Biochemist: The target is 4-hydroxybenzoyl-CoA thioesterase from Actinomycetes.

Target sequence: MDSRRRAHDVPRPNREGFGVFYPITPRWNDNDQYGHINNVIYYEYFDTAVNGWLTDQCGRVTDLDALGVVAETGCRYLNSASFPEPLEVGMAVLRLGRSSVTYQLAVFPRGGHQPHVVGHFVHVYVDPHSRRPTEVPARVAAAVGTLLATDLSVHELASR

Starting minibinder: MKRNPLLKFEDVKALFPDKSDDELDDLTSEALLAMRERGDFMFDTKEEELAAIKRFYEEYLAGR

Predicted structure:
């Protein structure tokens, strides 16, 4: 019932699907020579937001017993953005597994409701020496657990 | 750079219905890391990615 209400109101994903927003201030050099933020720069925004938020919640991520590595990422570019537009990254967690965390991410205008870019990160936690998957650190699991999506349909892009 | 589709965990569970969520999560983690290390981490469709994960799992079991 609740997901049907949201599906009628606005295109998805939108601001309502995300629990945390991490501020991003674009830099002069983020624009390419055509005046738009270079597509590869949005990956840096996602990486900054995820790791910045984790640092805020858990302390330095480099002090954890396991390393969170990006094992998969993908994104869809919906609308261009440009320096100096203030931006923010919306974050939700689609799944917390034993060794992995799947983040849904989106770049919004600051306070905006419709994203410029939607993407995802799959973080796999590995033992720093063996590089094999290991359990998500307890502090990380607790933090990302607060962002677990309760209705995954709000994060599905409509086929176009 | 090619864009990976978002792979749902339910799709992996459908391939291996007898495995626990933890086993499947670790398997998927191993598969993604191995494919990334070999440079095979870019897929056009989720069906291609699932096939690669299934193949990795079958090889992993056969190598044990």
């Amino acid at each position: 019932m609740d997901s049907r209400r949201r599906a009628h109101d606005v295109p998805r994903p939108n601001r309502e699907g995300f629990g945390v927003f991490y501020p991003i201030t674009p830099r002069w050099n983020d624009n390419d020579q055509y005046g738009h933020i270079n597509n590869v720069i949005y990956y840096e925004y996602f990486d900054t937001a995820v790791n910045g938020w984790l640092t805020d919640q858990c302390g330095r991520v480099t002090d954890l017993d396991a390393l969170g590595v990006v094992a998969e990422t993908g994104c869809r570019y919906l609308n261009s953005a440009s320096f100096p537009e203030p931006l923010e990254v919306g974050m939700a967690v689609l799944r917390l597994g034993r060794s992995s965390v799947t983040y849904q991410l989106a770049v919004f205008p600051r306070g905006g409701h419709q994203p410029h870019v939607v993407g995802h990160f799959v973080h796999v936690y590995v033992d720093p020496h063996s590089r094999r998957p290991t359990e998500v650190p307890a502090r990380v699991a607790a933090a990302v657990g607060t962002l677990l999506a309760t209705d995954l349909s709000v994060h599905e892009l409509a086929s176009r | 750079m090619k864009r990976n589709p978002l792979l749902k965990f339910e799709d992996v569970k459908a391939l291996f219905p007898d495995k626990s969520d933890d086993e499947l999560d670790d398997l998927t983690s191993e598969a993604l890391l191995a494919m990334r290390e070999r440079g095979d981490f870019m897929f056009d469709t989720k069906e291609e990615e699932l096939a690669a994960i299934k193949r990795f799992y079958e090889e992993y079991l056969a190598g044990r």

Structural biologist: Every structure and every effect on binding here is computed, so each is a presumably reasonable guess rather than a measurement.

Biochemist: What does D22F do? The binder's D22, in helix 2, rests against the target's R98.

Structural biologist: Computed binding goes down, and the binder can no longer be placed with confidence. Phenylalanine may be a poor substitute for a small acid beside a positively charged loop.

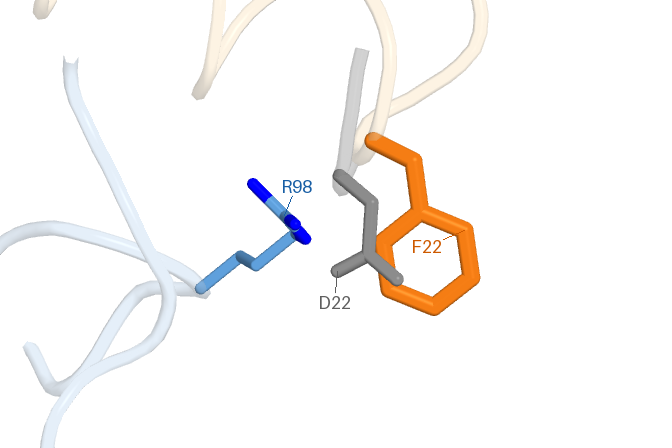
D22F beside the target's R98, with the old side chain gray, the new one orange and target residues blue. Dashes in these pictures mark polar contacts in a single prediction; a bond that most other predictions lack is treated as absent in the text.

Biochemist: What about R3E+E49K? The binder's R3, in its opening loop, touches the target's C75 and the like-charged R76. Its E49, in helix 3, sits near the target's E72, also a like charge.

Structural biologist: Predicted affinity is higher, and this becomes the running best. E3 forms a salt bridge with the target's R160, and K49 forms one with E72. Trading repulsion for attraction probably helps, though the edits' shares can't be separated.

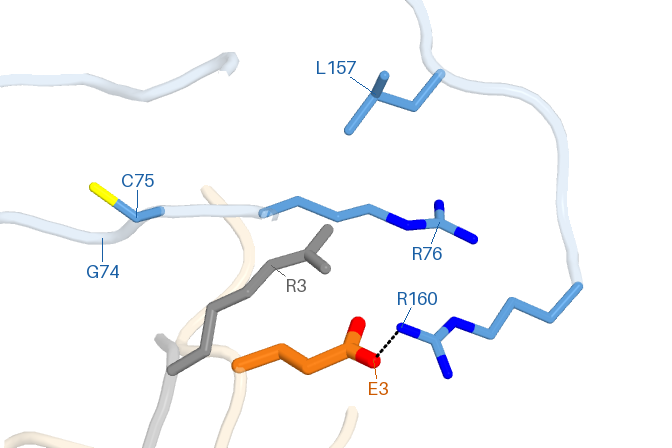
R3E with the target's G74, C75, R76, L157 and R160.

Biochemist: And E30D+K49I? The binder's E30, in helix 2, pairs with the target's R132 and touches P133, while K49 pairs with E72.

Structural biologist: Computed binding falls. D30 keeps both partners, but I49 has no lasting hold on the target. The lost charge pair is a plausible cause, although the shorter acid could contribute.

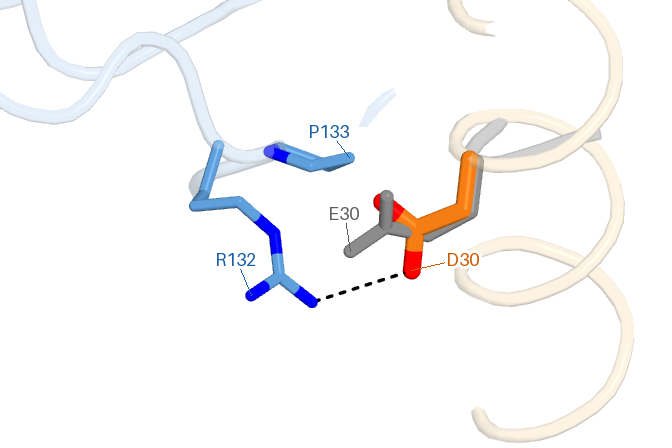
E30D with the target's R132 and P133.

Biochemist: How does D25T fare? The binder's D25, in helix 2, forms a salt bridge with the target's R95 and touches G97. It also hydrogen-bonds to the backbone of R98, S99 and S100 and to those serines' side chains.

Structural biologist: Predicted affinity is far lower, and the binder shifts. T25 keeps only a hydrogen bond to R95, while the binder's D26 takes over some backbone bonds. The target loop seems to cradle a carboxylate, which a neutral hydroxyl cannot replace.

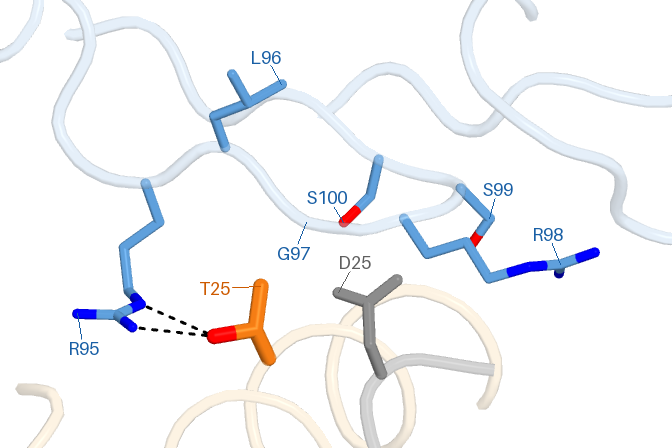
D25T with the target's R95, L96, G97, R98, S99 and S100.

Biochemist: What happens with E3S? The binder's E3 has that salt bridge to the target's R160.

Structural biologist: Computed binding is about the same, so E3 stays. S3 merely grazes the target's C75. The bridge appears dispensable, suggesting that the earlier gain came from removing R3, from E49K, or from both.

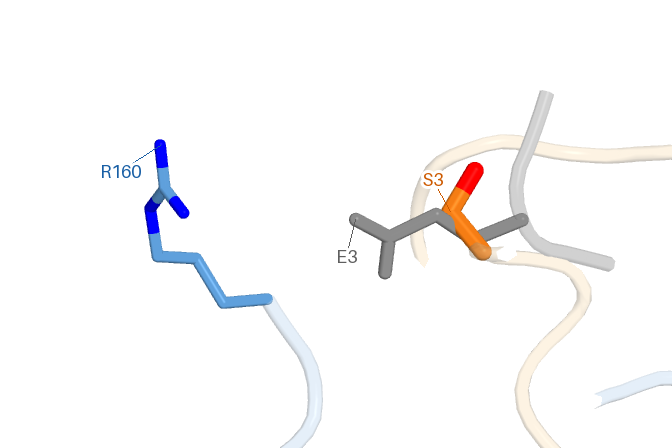
E3S with the target's R160.

Biochemist: And D25E, where the binder's aspartate engages the target's R95 and the loop from G97 to S100?

Structural biologist: Predicted affinity drops, though less than with threonine. E25 keeps the R95 salt bridge, the G97 contact and the R98 backbone bond, but loses the bonds to S99 and S100. Charge alone seems insufficient, as the extra methylene probably misplaces the carboxylate.

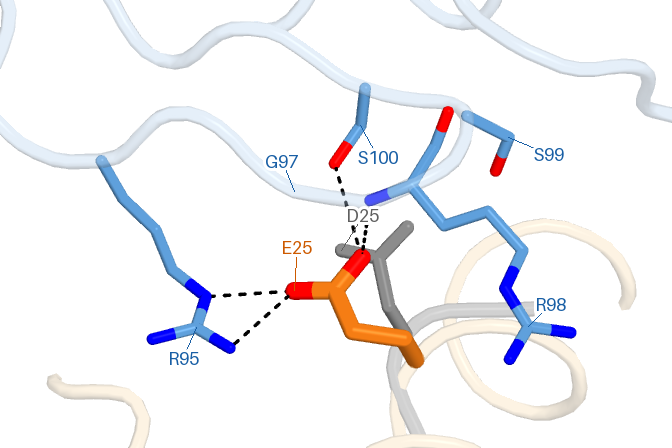
D25E with the target's R95, G97, R98, S99 and S100.

Biochemist: What of S29F+R36F, both in helix 2? The binder's S29 hydrogen-bonds to the target's S99 and touches V124 and P133. Its R36 bonds to the backbone of the target's V70 and lies against A71.

Structural biologist: Computed binding goes down sharply, and no reliable binding arrangement emerges. Neither ring can make the old side-chain hydrogen bonds, and one at position 29 may crowd the interface, but either edit could be responsible.

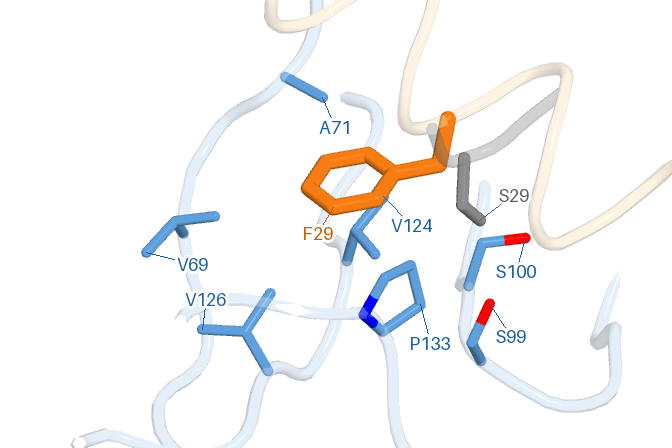
S29F with the target's V69, A71, S99, S100, V124, V126 and P133.

Biochemist: Take R55K+E58D. Both binder residues are in helix 3, without persistent target contacts.

Structural biologist: Predicted affinity is essentially unchanged, and the running best stands. The replacements preserve the charges and also stay off the target, which likely explains the indifference.

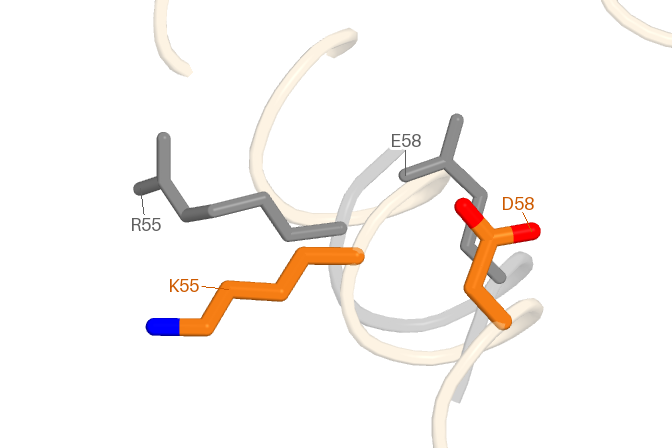
R55K+E58D, with no target residue near enough to draw.

Biochemist: What does N4Y do? The binder's N4, in the opening loop, hydrogen-bonds to the backbone of the target's T73.

Structural biologist: It lowers computed binding. Y4 only brushes the target's T73, G74 and C75. That strand's backbone apparently offers more to a compact amide than to a large ring.

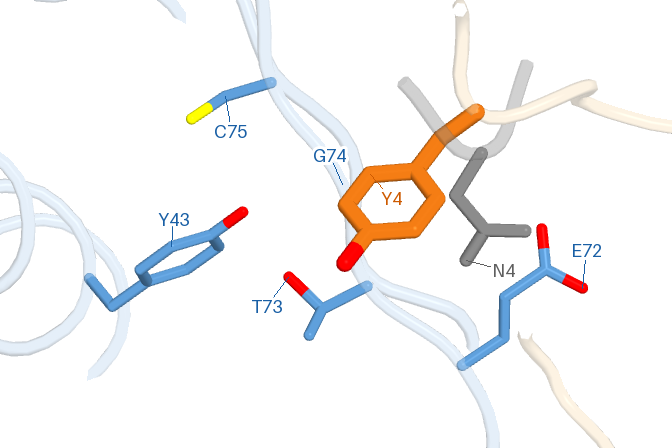
N4Y with the target's Y43, E72, T73, G74 and C75.

Biochemist: And L32I? In the running best, the binder's L32, in helix 2, nestles against the target's E72 and V122.

Structural biologist: Predicted affinity is lower. I32 touches the target's A71 instead, and the binder's F41 comes against E72. Isoleucine branches closer to the backbone, so it may fit this surface less well despite being similarly hydrophobic.

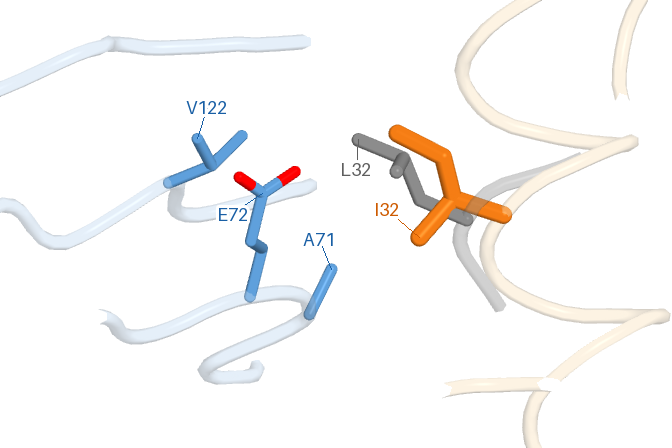
L32I with the target's A71, E72 and V122.

Biochemist: How about D25A+R36E? The binder's D25 holds the target's R95 and the loop through S100, while R36 contacts V70 and A71.

Structural biologist: Computed binding plunges, and the binder's placement becomes uncertain. Alanine cannot make aspartate's polar contacts, so this fits the other D25 variants. Glutamate at 36 may add to the loss, since it cannot donate arginine's hydrogen bond.

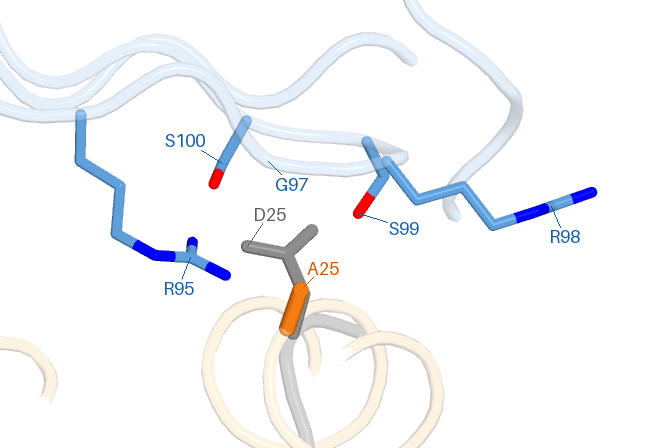
D25A, with the variant laid onto the earlier design's pose, beside the target's R95, G97, R98, S99 and S100.

Biochemist: What comes of M1G+T28I? M1 begins the binder and T28 lies in helix 2, and neither consistently touches the target.

Structural biologist: Predicted affinity rises, making this the running best. Neither new residue engages the target, and the binder's D25 loses some packing against R95, so the contacts don't explain the gain. An effect on the binder's own fold is possible.

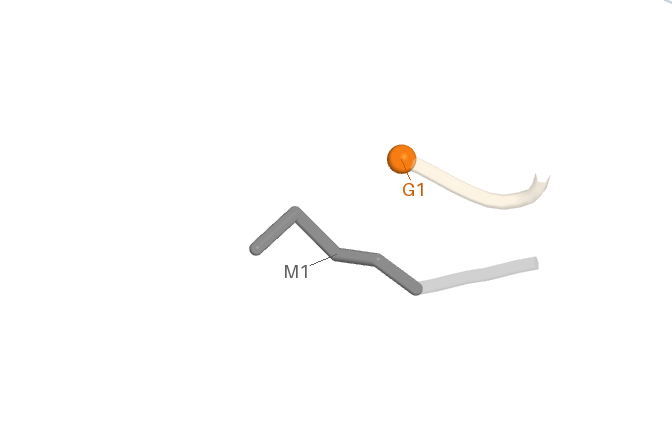
M1G+T28I at position 1, with no target residue near enough to draw.

Biochemist: And L6E? The binder's L6, in the opening loop, lies against the target's T102, H120 and L157.

Structural biologist: Computed binding goes down. E6 retains only H120, and the binder's E3 loses a contact with the target's R76. This patch probably prefers a hydrophobic side chain to a charge that is costly to shield from water.

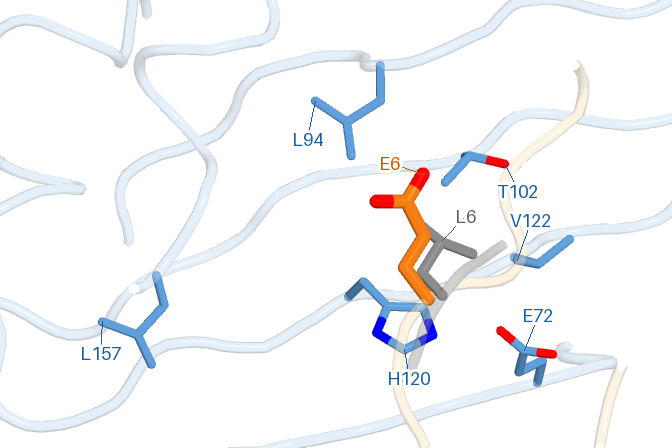
L6E with the target's E72, L94, T102, H120, V122 and L157.

Biochemist: What about S29P+E30K? The binder's S29 bonds to the target's S99 and touches V124 and P133. Its E30 pairs with R132 and also touches P133.

Structural biologist: The result is lower predicted affinity. P29 keeps only V124, K30 keeps only P133, and the binder's D25 loses its bonds to S99. Proline may distort the helix, and lysine replaces an attraction to R132 with a like charge, so both are suspects.

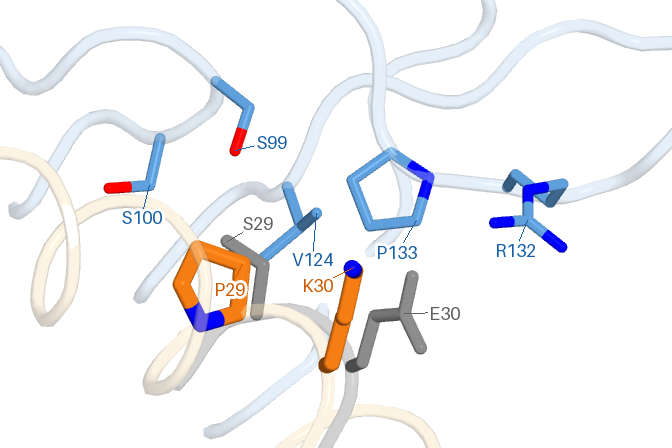
S29P+E30K with the target's S99, S100, V124, R132 and P133.

Biochemist: How does K8T+S29Y turn out? The binder's K8, in the opening loop, touches the target's R160, and S29 sits by S99, V124 and P133.

Structural biologist: Computed binding is much lower. T8 falls out of contact, while Y29 meets the target's S100, V122 and V124 but lacks the S99 bond. Both variants with an aromatic ring at 29 suffer heavily, hinting at limited room, though each carries a second edit.

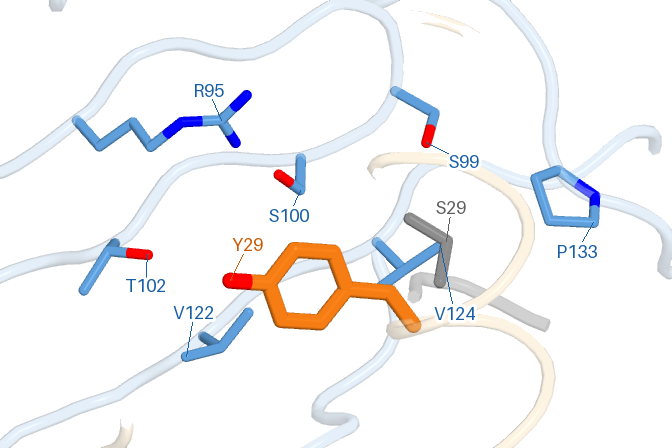
S29Y with the target's R95, S99, S100, T102, V122, V124 and P133.

Biochemist: And F41D? The binder's F41, in the loop between helices 2 and 3, has no regular partner on the target.

Structural biologist: Computed binding goes up, and the edit joins the running best. D41 has no partner either, and the binder's L33 loses touch with the target's P133, so the contacts offer no explanation. Aspartate may simply suit this loop better.

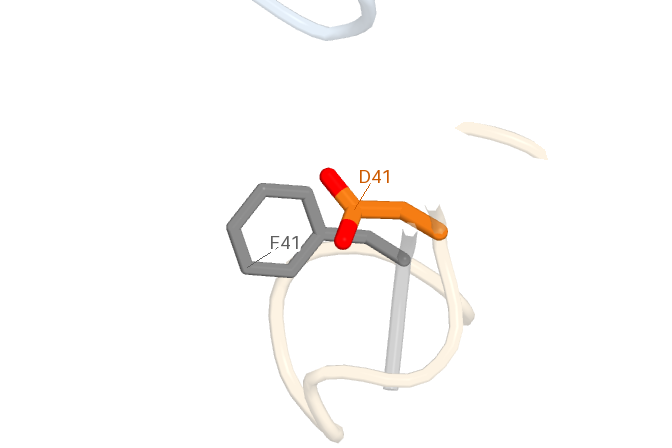
F41D, with no target residue near enough to draw.

Biochemist: What does D26N+R36K do? The binder's D26, in helix 2, forms a salt bridge with the target's R98 and a hydrogen bond with S99. Its R36 touches the target's V70 and A71 and bonds to the V70 backbone.

Structural biologist: Predicted affinity hardly moves, and the edits aren't kept. N26 just skims P133, and K36 touches V70 and A71 without the hydrogen bond. The binder's D25 and S29 also lose some bonds to the target's serines. A new salt bridge from E3 to the target's R76 and a restored contact from L33 to P133 may compensate.

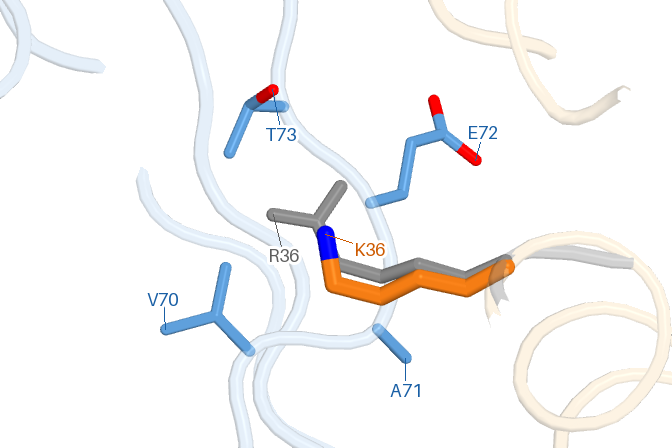
R36K with the target's V70, A71, E72 and T73.

Biochemist: And S20T+L27M? The binder's S20 is in the loop before helix 2 and L27 is within that helix, neither with a sustained target contact.

Structural biologist: Computed binding stays about level, so the running best is unchanged. Both replacements are mild and remain off the target, presumably leaving the interface undisturbed.

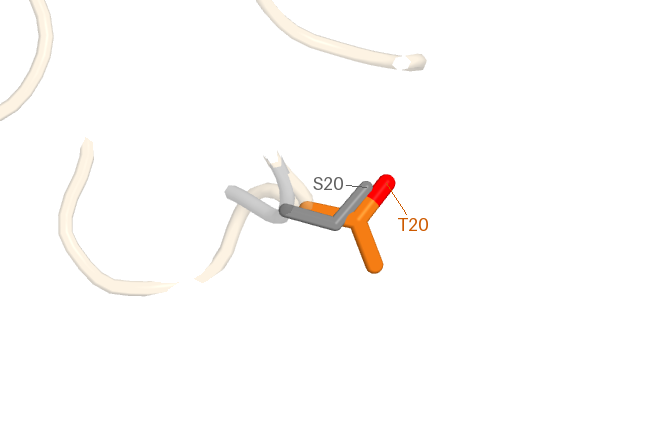
S20T+L27M at position 20, with no target residue near enough to draw.

Biochemist: Which design is best overall?

Structural biologist: The one carrying M1G+R3E+T28I+F41D+E49K. Its predicted affinity is far higher than the starting design's and its interface is confidently modelled, although the binder's R64 lies near the target's like-charged R132.

Final sequence: GKENPLLKFEDVKALFPDKSDDELDDLISEALLAMRERGDDMFDTKEEKLAAIKRFYEEYLAGR

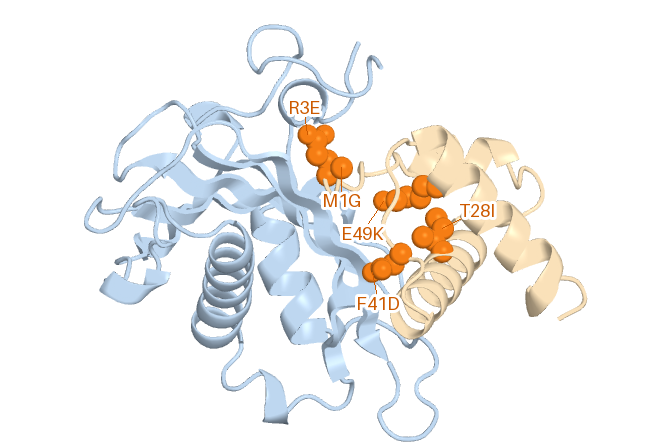
The whole final complex, with the target pale blue, the binder pale orange and side chains that differ from the start as orange spheres.

Biochemist: So what does this target want from a binder?

Structural biologist: The predictions most clearly favor aspartate at binder position 25, fitted to the target's R95 and the loop from G97 to S100. Even glutamate falls short. Around it, they favor acids at 22 near R98 and at 30 near R132, a small serine at 29, and lysine at 49 opposite E72, though the evidence for the last three comes from paired edits. The binder's D26 and R36 also contact the target but tolerate a joint change to asparagine and lysine.

Along the target's strands, the predictions favor asparagine at binder position 4 for the T73 backbone, leucine at 6 against T102 and H120, and leucine over isoleucine at 32. The binder's F9 and L33 add packing but are untested. Away from the interface, G1 with I28, and D41, are favored for unclear reasons.

The things to avoid, by these predictions, are like charges facing the target's R76 or E72, an acid at binder position 6, aromatic rings at 4, 22 and probably 29, and above all the loss of the aspartate at 25.